Fitting a minibinder to the strand edge of a thioesterase domain

The exposed edge of a beta sheet poses a chemical problem in two parts. Its backbone offers hydrogen bonds to almost any strand that lines up beside it, but the side chains around it mix oily and charged groups, and a partner has to suit those as well. Here the edge belongs to a thioesterase domain-containing protein from bacterial candidate phyla, and the partner is an 81-residue minibinder. All structures and outcomes are computed rather than measured, with each change judged from its predicted interface.

The target sequence: MKPRAVPTHTTTVKARWGDTDPAGIVFYPRFYEWYDLGTETLFESLGLPWPEMFPREAIVGVPIIESGSTFMAPIRYGDEVNIRSTVVWVKEKTFRMEHEITVGTTLCARGFEVRAWVARPATADERRRATPIPEHISCLLKTPAR

The starting binder: DDSIERARPVVVEFRRGRFVVRVEVSVEYDRRRGILSIRQRFLDVDFDSDDALRGPVRRRVEVEPSSRTVFVVIDLGLIAR

This is the structural model for those sequences.
Amino acid sequence: MKPRAVPTHTTTVKARWGDTDPAGIVFYPRFYEWYDLGTETLFESLGLPWPEMFPREAIVGVPIIESGSTFMAPIRYGDEVNIRSTVVWVKEKTFRMEHEITVGTTLCARGFEVRAWVARPATADERRRATPIPEHISCLLKTPAR
Amino acid sequence: DDSIERARPVVVEFRRGRFVVRVEVSVEYDRRRGILSIRQRFLDVDFDSDDALRGPVRRRVEVEPSSRTVFVVIDLGLIAR
């Protein structure tokens, strides 16, 4: 059995003044926003831009059910931040993203997100529920971008 | 590993009307490497639509490992995406 190649995508942002504390160091909740951005841009690179995908697939979104981060080095105002995002696994109703945050060659953080596929309810009174990921979406999430 | 300090997990509840989000926050600190890890697991998340739950919602939670004080900020708006 061979390891399968998985989708990966790198997003670059600049650490801005509004991202930092008074010492000029990025405040950690920004990392979670960067993980969310990395997931969105990875989907775009697979041909699944969220503004088009959510209504087309009749979902409310792909909300986070679990996330976490390990912080190894600080990021400062003005740093060029690389967010390397990977779809690590896809299950029936959920998938896992892993992210690596680097500045230059320095590994600054590693994060993850577990997200659910949540169908839009048929009526306003129905509860939103995690539902199976459509096969055409699941296949894209398991196949590297061309 | 004896260098890993763990705070007891803290569960934070956010309630709006009958909708509730519970978040379990776990903090680890690797004393030898100086590495902090923060994990958030959303428990009993009601995906039902509510105007108050459609945008970003932030809640500050203080979580103290045995030798460190960590301020944890939970952005509940991220679960809406």

In the starting model, binder residues 35 to 42 form a strand whose backbone pairs with target Ile65, Ser67, Ser69 and Phe71. Binder Phe47 and Asp48, on a helix, meet the target loops carrying Pro63, Arg127 and Arg128, while the binder's tail lies against target Tyr32, Asp36 and Trp50. Each variant is made from the best design so far, the current lead, and compared with it.

Against the starting design, R41M likely loses on binding by a wide margin. Binder Arg41 sits on the pairing strand and rests against target Glu66, and with methionine there the binder has no reliable predicted placement. Methionine is long but uncharged, so the position may need a positive or polar group beside that acid, although no salt bridge is modelled.

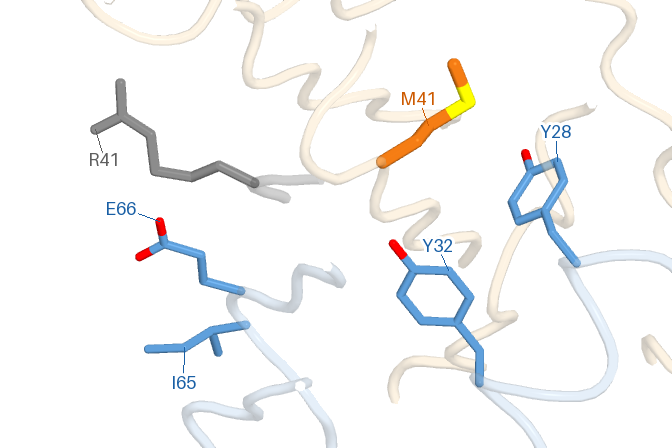
R41M laid onto the earlier pose, with the old side chain in gray, the new one in orange, and target Tyr28, Tyr32, Ile65 and Glu66 in blue. These views use one predicted model apiece and draw its polar contacts as dashes; only those that persist from model to model count as bonds in the text.

For I38V/Q40D, the predicted binding outlook is negative. On the same strand, binder Ile38 touches target Tyr28 and Phe71, while Gln40 lies against target Tyr32 and hydrogen bonds to Ser67. The variant yields no trustworthy complex. Both side chains get shorter and one gains a charge, so lost reach or a poorly accommodated acid could be responsible, but the effects cannot be separated.

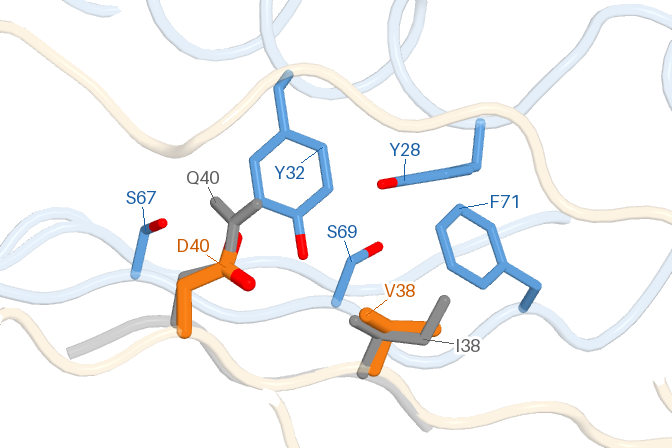
I38V/Q40D beside target Tyr28, Tyr32, Ser67, Ser69 and Phe71.

S49N/R81Y is a predicted loss for binding. Binder Ser49, on the helix, only grazes target Arg128, whereas the terminal Arg81 forms salt bridges with target Asp36 and Glu40 and leans on Trp50. How the variant would dock is uncertain. Tyrosine cannot supply a positive charge to that acidic patch, which is a plausible cause, though the change at 49 may contribute.

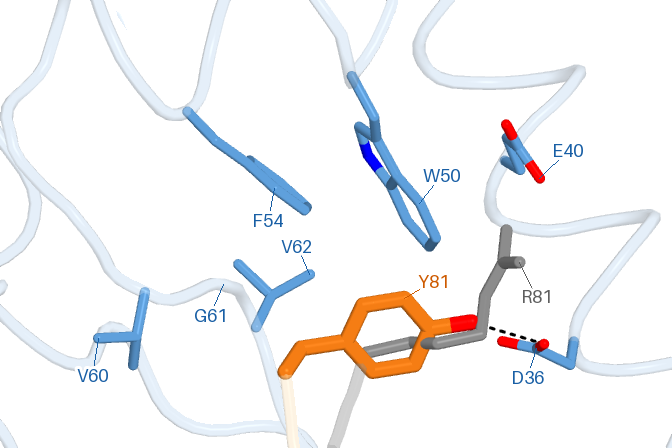
R81Y among target residues including Asp36, Glu40, Trp50 and Val62.

Following D51Y, the binder is predicted to hold the target far more strongly. Asp51, on the binder's helix, has no lasting contact, but tyrosine reaches target Val60, Pro63 and Arg128. An aromatic ring probably suits this spot because it can cover valine, proline and the carbon stem of arginine. Nearby, binder Val45 gains contact with target Ile65, and Phe47 with target Ala116 and Ala130, while binder Gln40 leaves target Tyr32. This variant becomes the current lead.

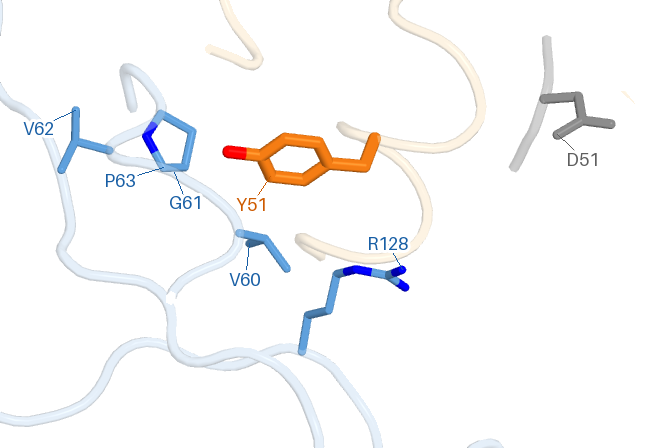
D51Y with the old binder laid onto the new pose, near target Val60, Gly61, Val62, Pro63 and Arg128.

If F42D goes ahead, the current lead is expected to remain much the better binder. Phe42 ends the binder's pairing strand, where it both hydrogen bonds to the backbone of target Ile65 and nestles against that residue. With aspartate, no dependable arrangement emerges. Pressing a charge against an oily side chain probably costs the acid its water and offers nothing in return.

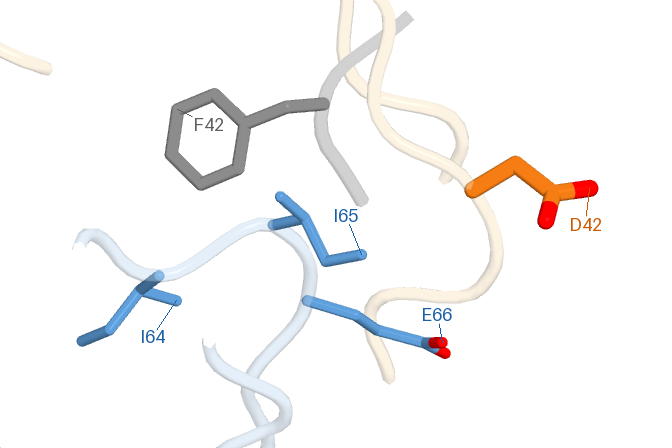
F42D laid onto the earlier pose, next to target Ile64, Ile65 and Glu66.

Predicted affinity is compromised by F71L. The binder's own Phe71, on another strand, just brushes target Tyr28, and leucine brushes Phe27 and Tyr28. Such faint contacts do not explain the decline.

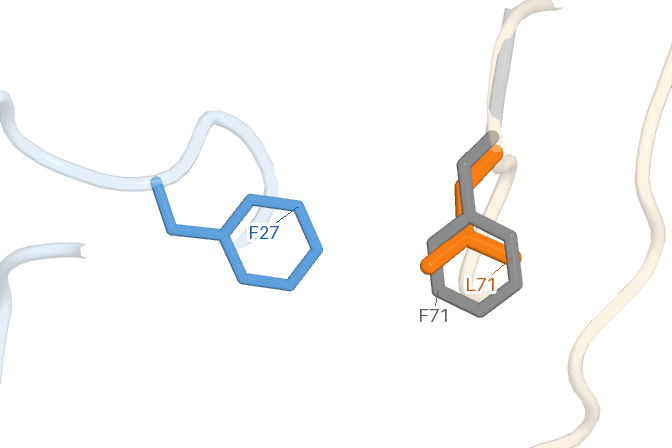
The binder's F71L change near target Phe27.

Against the current lead, L78D likely loses heavily on binding. Leu78, in the binder's tail, lies on target Tyr32, Glu33 and Asp36, whereas aspartate keeps no steady contact. The binder shifts, bringing its Leu53 onto target Pro63 but parting its Asp48 from target Arg128 and its Tyr51 from target Val60. The likely trouble is that a nonpolar contact gives way to a negative charge facing an already acidic helix.

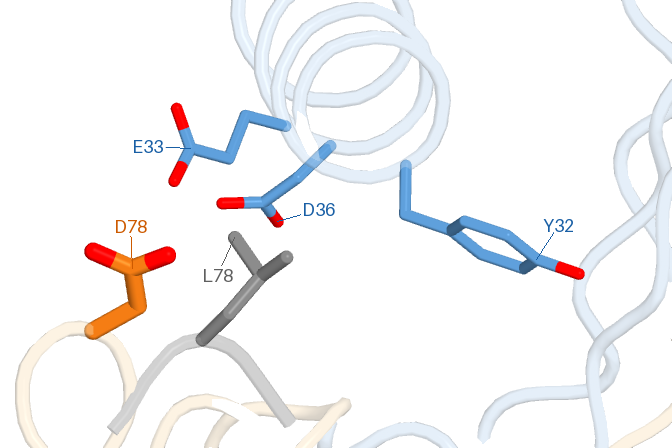
L78D with target Tyr32, Glu33 and Asp36.

The computed binding outlook for V45M is strongly negative. Val45, in the loop after the binder's pairing strand, sits against target Ile65, and the methionine variant cannot be placed with confidence. The space may fit a compact, branched side chain better than a long, flexible one, even though both are hydrophobic.

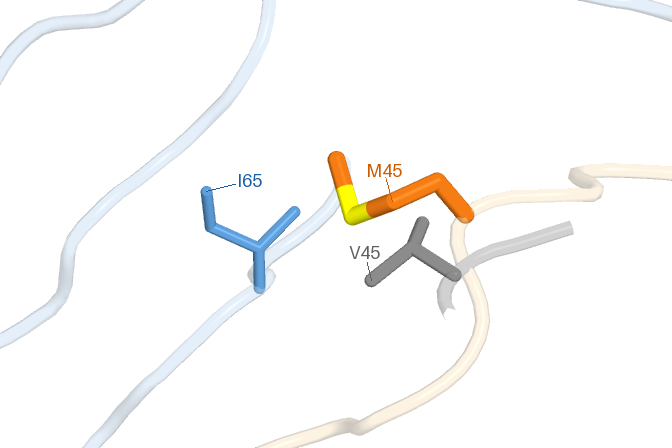
V45M beside target Ile65.

L36K is predicted to be binding-neutral. Binder Leu36 touches target Phe71 and pairs with its backbone, and lysine keeps only the backbone bond. Binder Ile35 trades target Met72 for Tyr28 and Phe71, while binder Ser37 loses its hydrogen bond to target Thr70 and Ile38 its contact with target Phe71. Backbone pairing may matter more here than the side chain. The current lead keeps leucine.

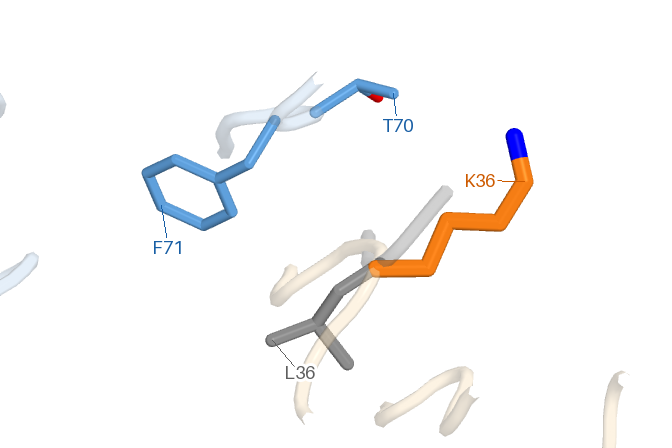
L36K alongside target Thr70 and Phe71.

Following D46S/Y51F, modelled binding is far weaker. Binder Asp46, in the loop before the helix, forms a salt bridge with target Arg127, and Tyr51 covers target Val60, Pro63 and Arg128. Neither replacement holds a steady contact. Binder Val45 and Phe47 also come off target Ile65, and Phe47 off Ala116. The missing charge, the missing hydroxyl or both may loosen this whole region.

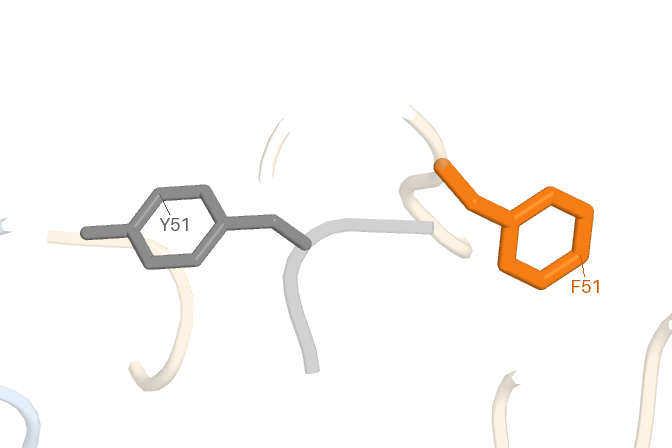
Y51F with the old binder laid onto the new pose and no target residue close enough to draw.

With F42L/D50L, the current lead is expected to be outperformed as a binder. Leucine at 42 preserves the backbone bond and packing with target Ile65, so an aromatic ring appears unnecessary there. On the binder's helix, Asp50 has no stable partner, while Leu50 reaches target Pro63. Binder Leu36 replaces Ile38 against target Tyr28, Gln40 loses its side-chain bond to target Ser67, and Val45 leaves target Ile65. Extra nonpolar cover on the proline may help, but neither change is tested alone. Both are carried forward in the new lead.

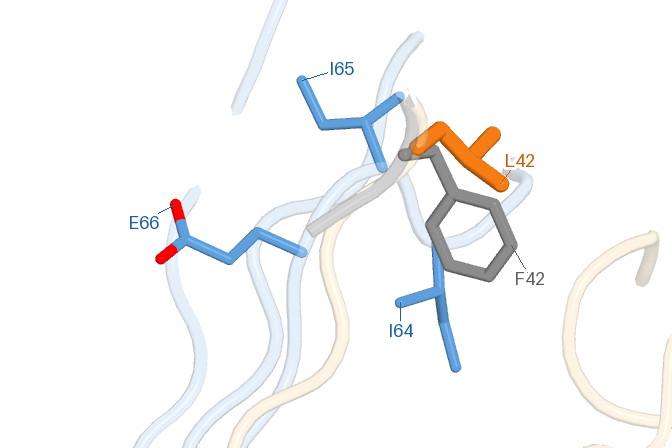
F42L next to target Ile64, Ile65 and Glu66.

Predicted affinity is essentially unaltered by I79F. Either residue at this position in the binder's tail touches target Ile64 and bonds to its backbone. Binder Ile38 and Val73 gain contact with target Tyr28 as Leu36 loses it, and Leu50 slips off target Pro63. The ring seems to fit without net benefit, and isoleucine stays.

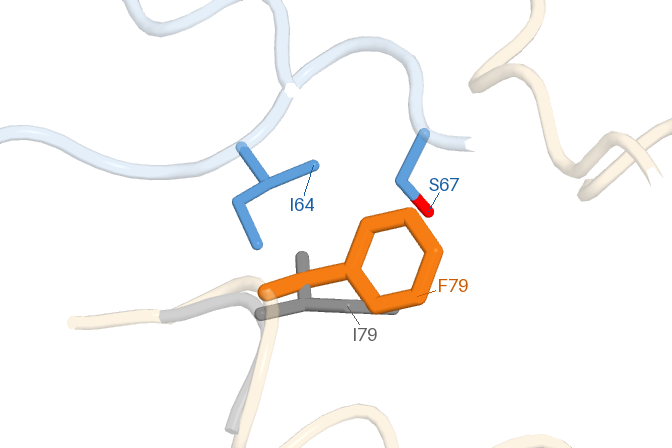
I79F near target Ile64 and Ser67.

Against the current lead, which now carries F42L/D50L, F71L likely ties on binding. Binder Phe71 has no persistent contact here, and leucine only skims target Phe27 and Tyr28. Binder Ile38 takes over from Leu36 at target Tyr28, and Gln40 regains its side-chain bond to target Ser67. The same change was unfavorable earlier, so its effect seems to depend on the surrounding sequence. It is not kept.

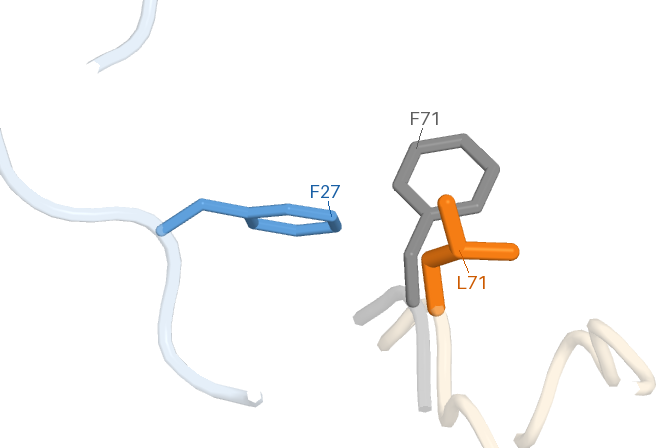
F71L on the binder, shown with target Phe27.

For A80L, the binding outlook is likely negative. Alanine and leucine alike make only glancing contact with target Pro63. However, binder Leu50 loses that proline, Leu78 loses target Tyr32 and Leu36 loses target Tyr28, even as Ile38 gains Tyr28 and Gln40 bonds to target Ser67. Added bulk in the tail may displace its neighbors while contributing little itself.

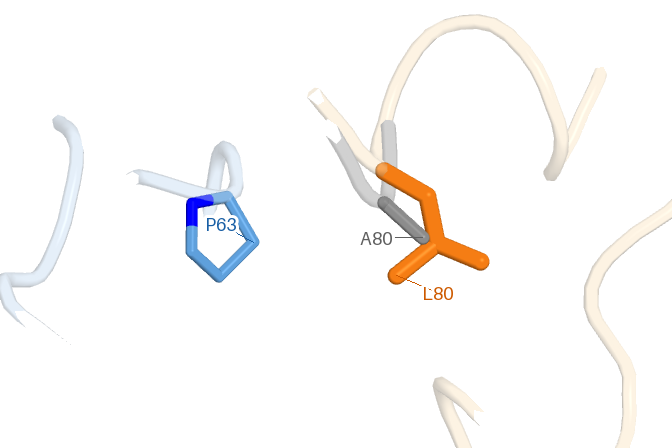
A80L beside target Pro63.

R39T is computed to be about neutral for binding. Arg39, on the binder's pairing strand, lies against target Phe112, while threonine lightly touches Glu66, Ser67, Gly68 and Phe112. Threonine's preference for strands may offset its shorter reach, or the arginine contact may count for little. The current lead retains arginine.

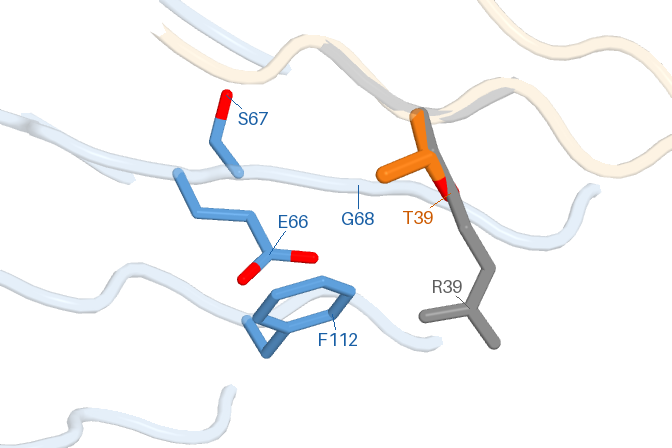
R39T with target Glu66, Ser67, Gly68 and Phe112.

Following P65L, the design is predicted to bind more strongly. Neither proline nor leucine at binder position 65 makes steady contact with the target, and the only interface gain is the hydrogen bond from binder Gln40 to target Ser67. The contacts therefore explain little. Proline lacks a backbone NH and often fits strands poorly, so replacing it in this strand may steady the binder's fold. The variant becomes the current lead.

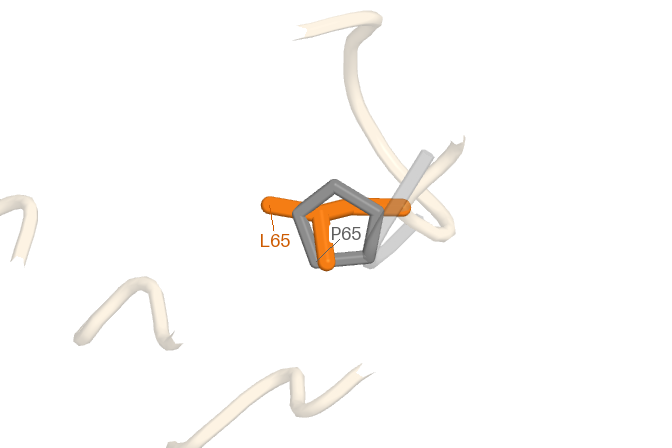
P65L, with no target residue near enough to draw.

If Q40F goes ahead, the current lead is expected to be roughly matched as a binder. Phenylalanine keeps the backbone pairing with target Ser67, gives up the side-chain hydrogen bond and settles against target Tyr32, while binder Arg39 gains contact with target Gly68. Aromatic packing appears to compensate for the lost polar contact. Glutamine stays.

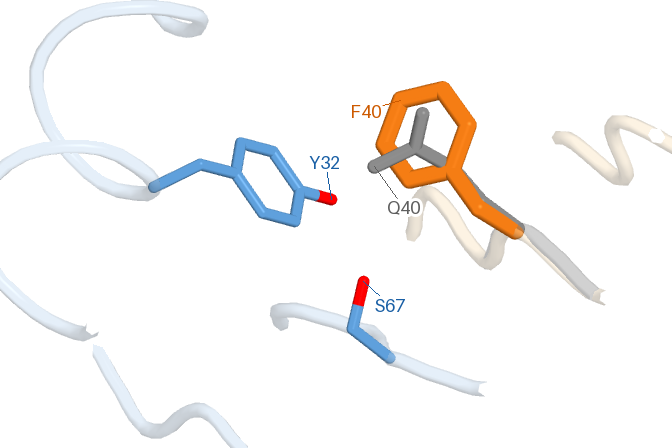
Q40F near target Tyr32 and Ser67.

The best design overall carries F42L/D50L/D51Y/P65L. Its interface is modelled with confidence, and its predicted binding is far better than that of the start.

Its sequence: DDSIERARPVVVEFRRGRFVVRVEVSVEYDRRRGILSIRQRLLDVDFDSLYALRGPVRRRVEVELSSRTVFVVIDLGLIAR

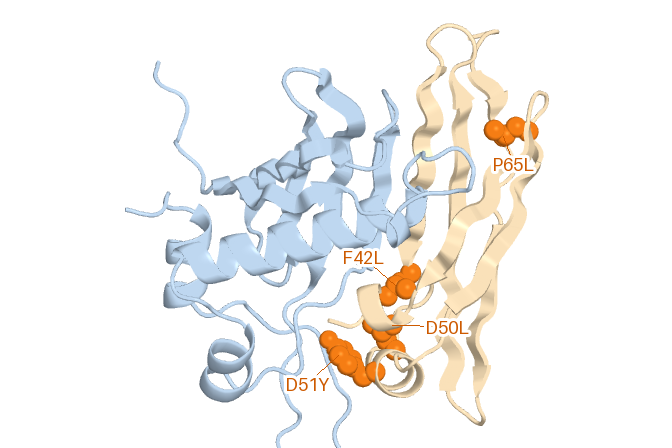
The whole final complex, with the target in pale blue, the binder in pale orange and the side chains that differ from the start as orange spheres.

For this target, the predictions favor a binder strand that pairs through the backbone at positions 36, 38, 40 and 42. Along it, they prefer arginine at 41 beside target Glu66 and a hydrophobic residue at 42 against target Ile65, while 36, 39 and 40 each tolerate a quite different side chain. On the helix, they favor Phe47 and especially Tyr51 around target Pro63 and Arg128, with leucine at 50 a possible help. Away from the interface, leucine is preferred to proline at binder position 65.

The favored designs also match the target's charges, with binder Asp46 and Asp48 near target Arg127 and Arg128, and binder Arg81 at target Asp36 and Glu40, although no variant isolates those pairings. They keep a nonpolar leucine at 78 and small side chains at 45 and 80. The things to avoid, by these predictions, are an acid at 42 or 78, methionine in place of Arg41, extra bulk at 45 or 80, and the combined loss of the charge at 46 and the hydroxyl at 51.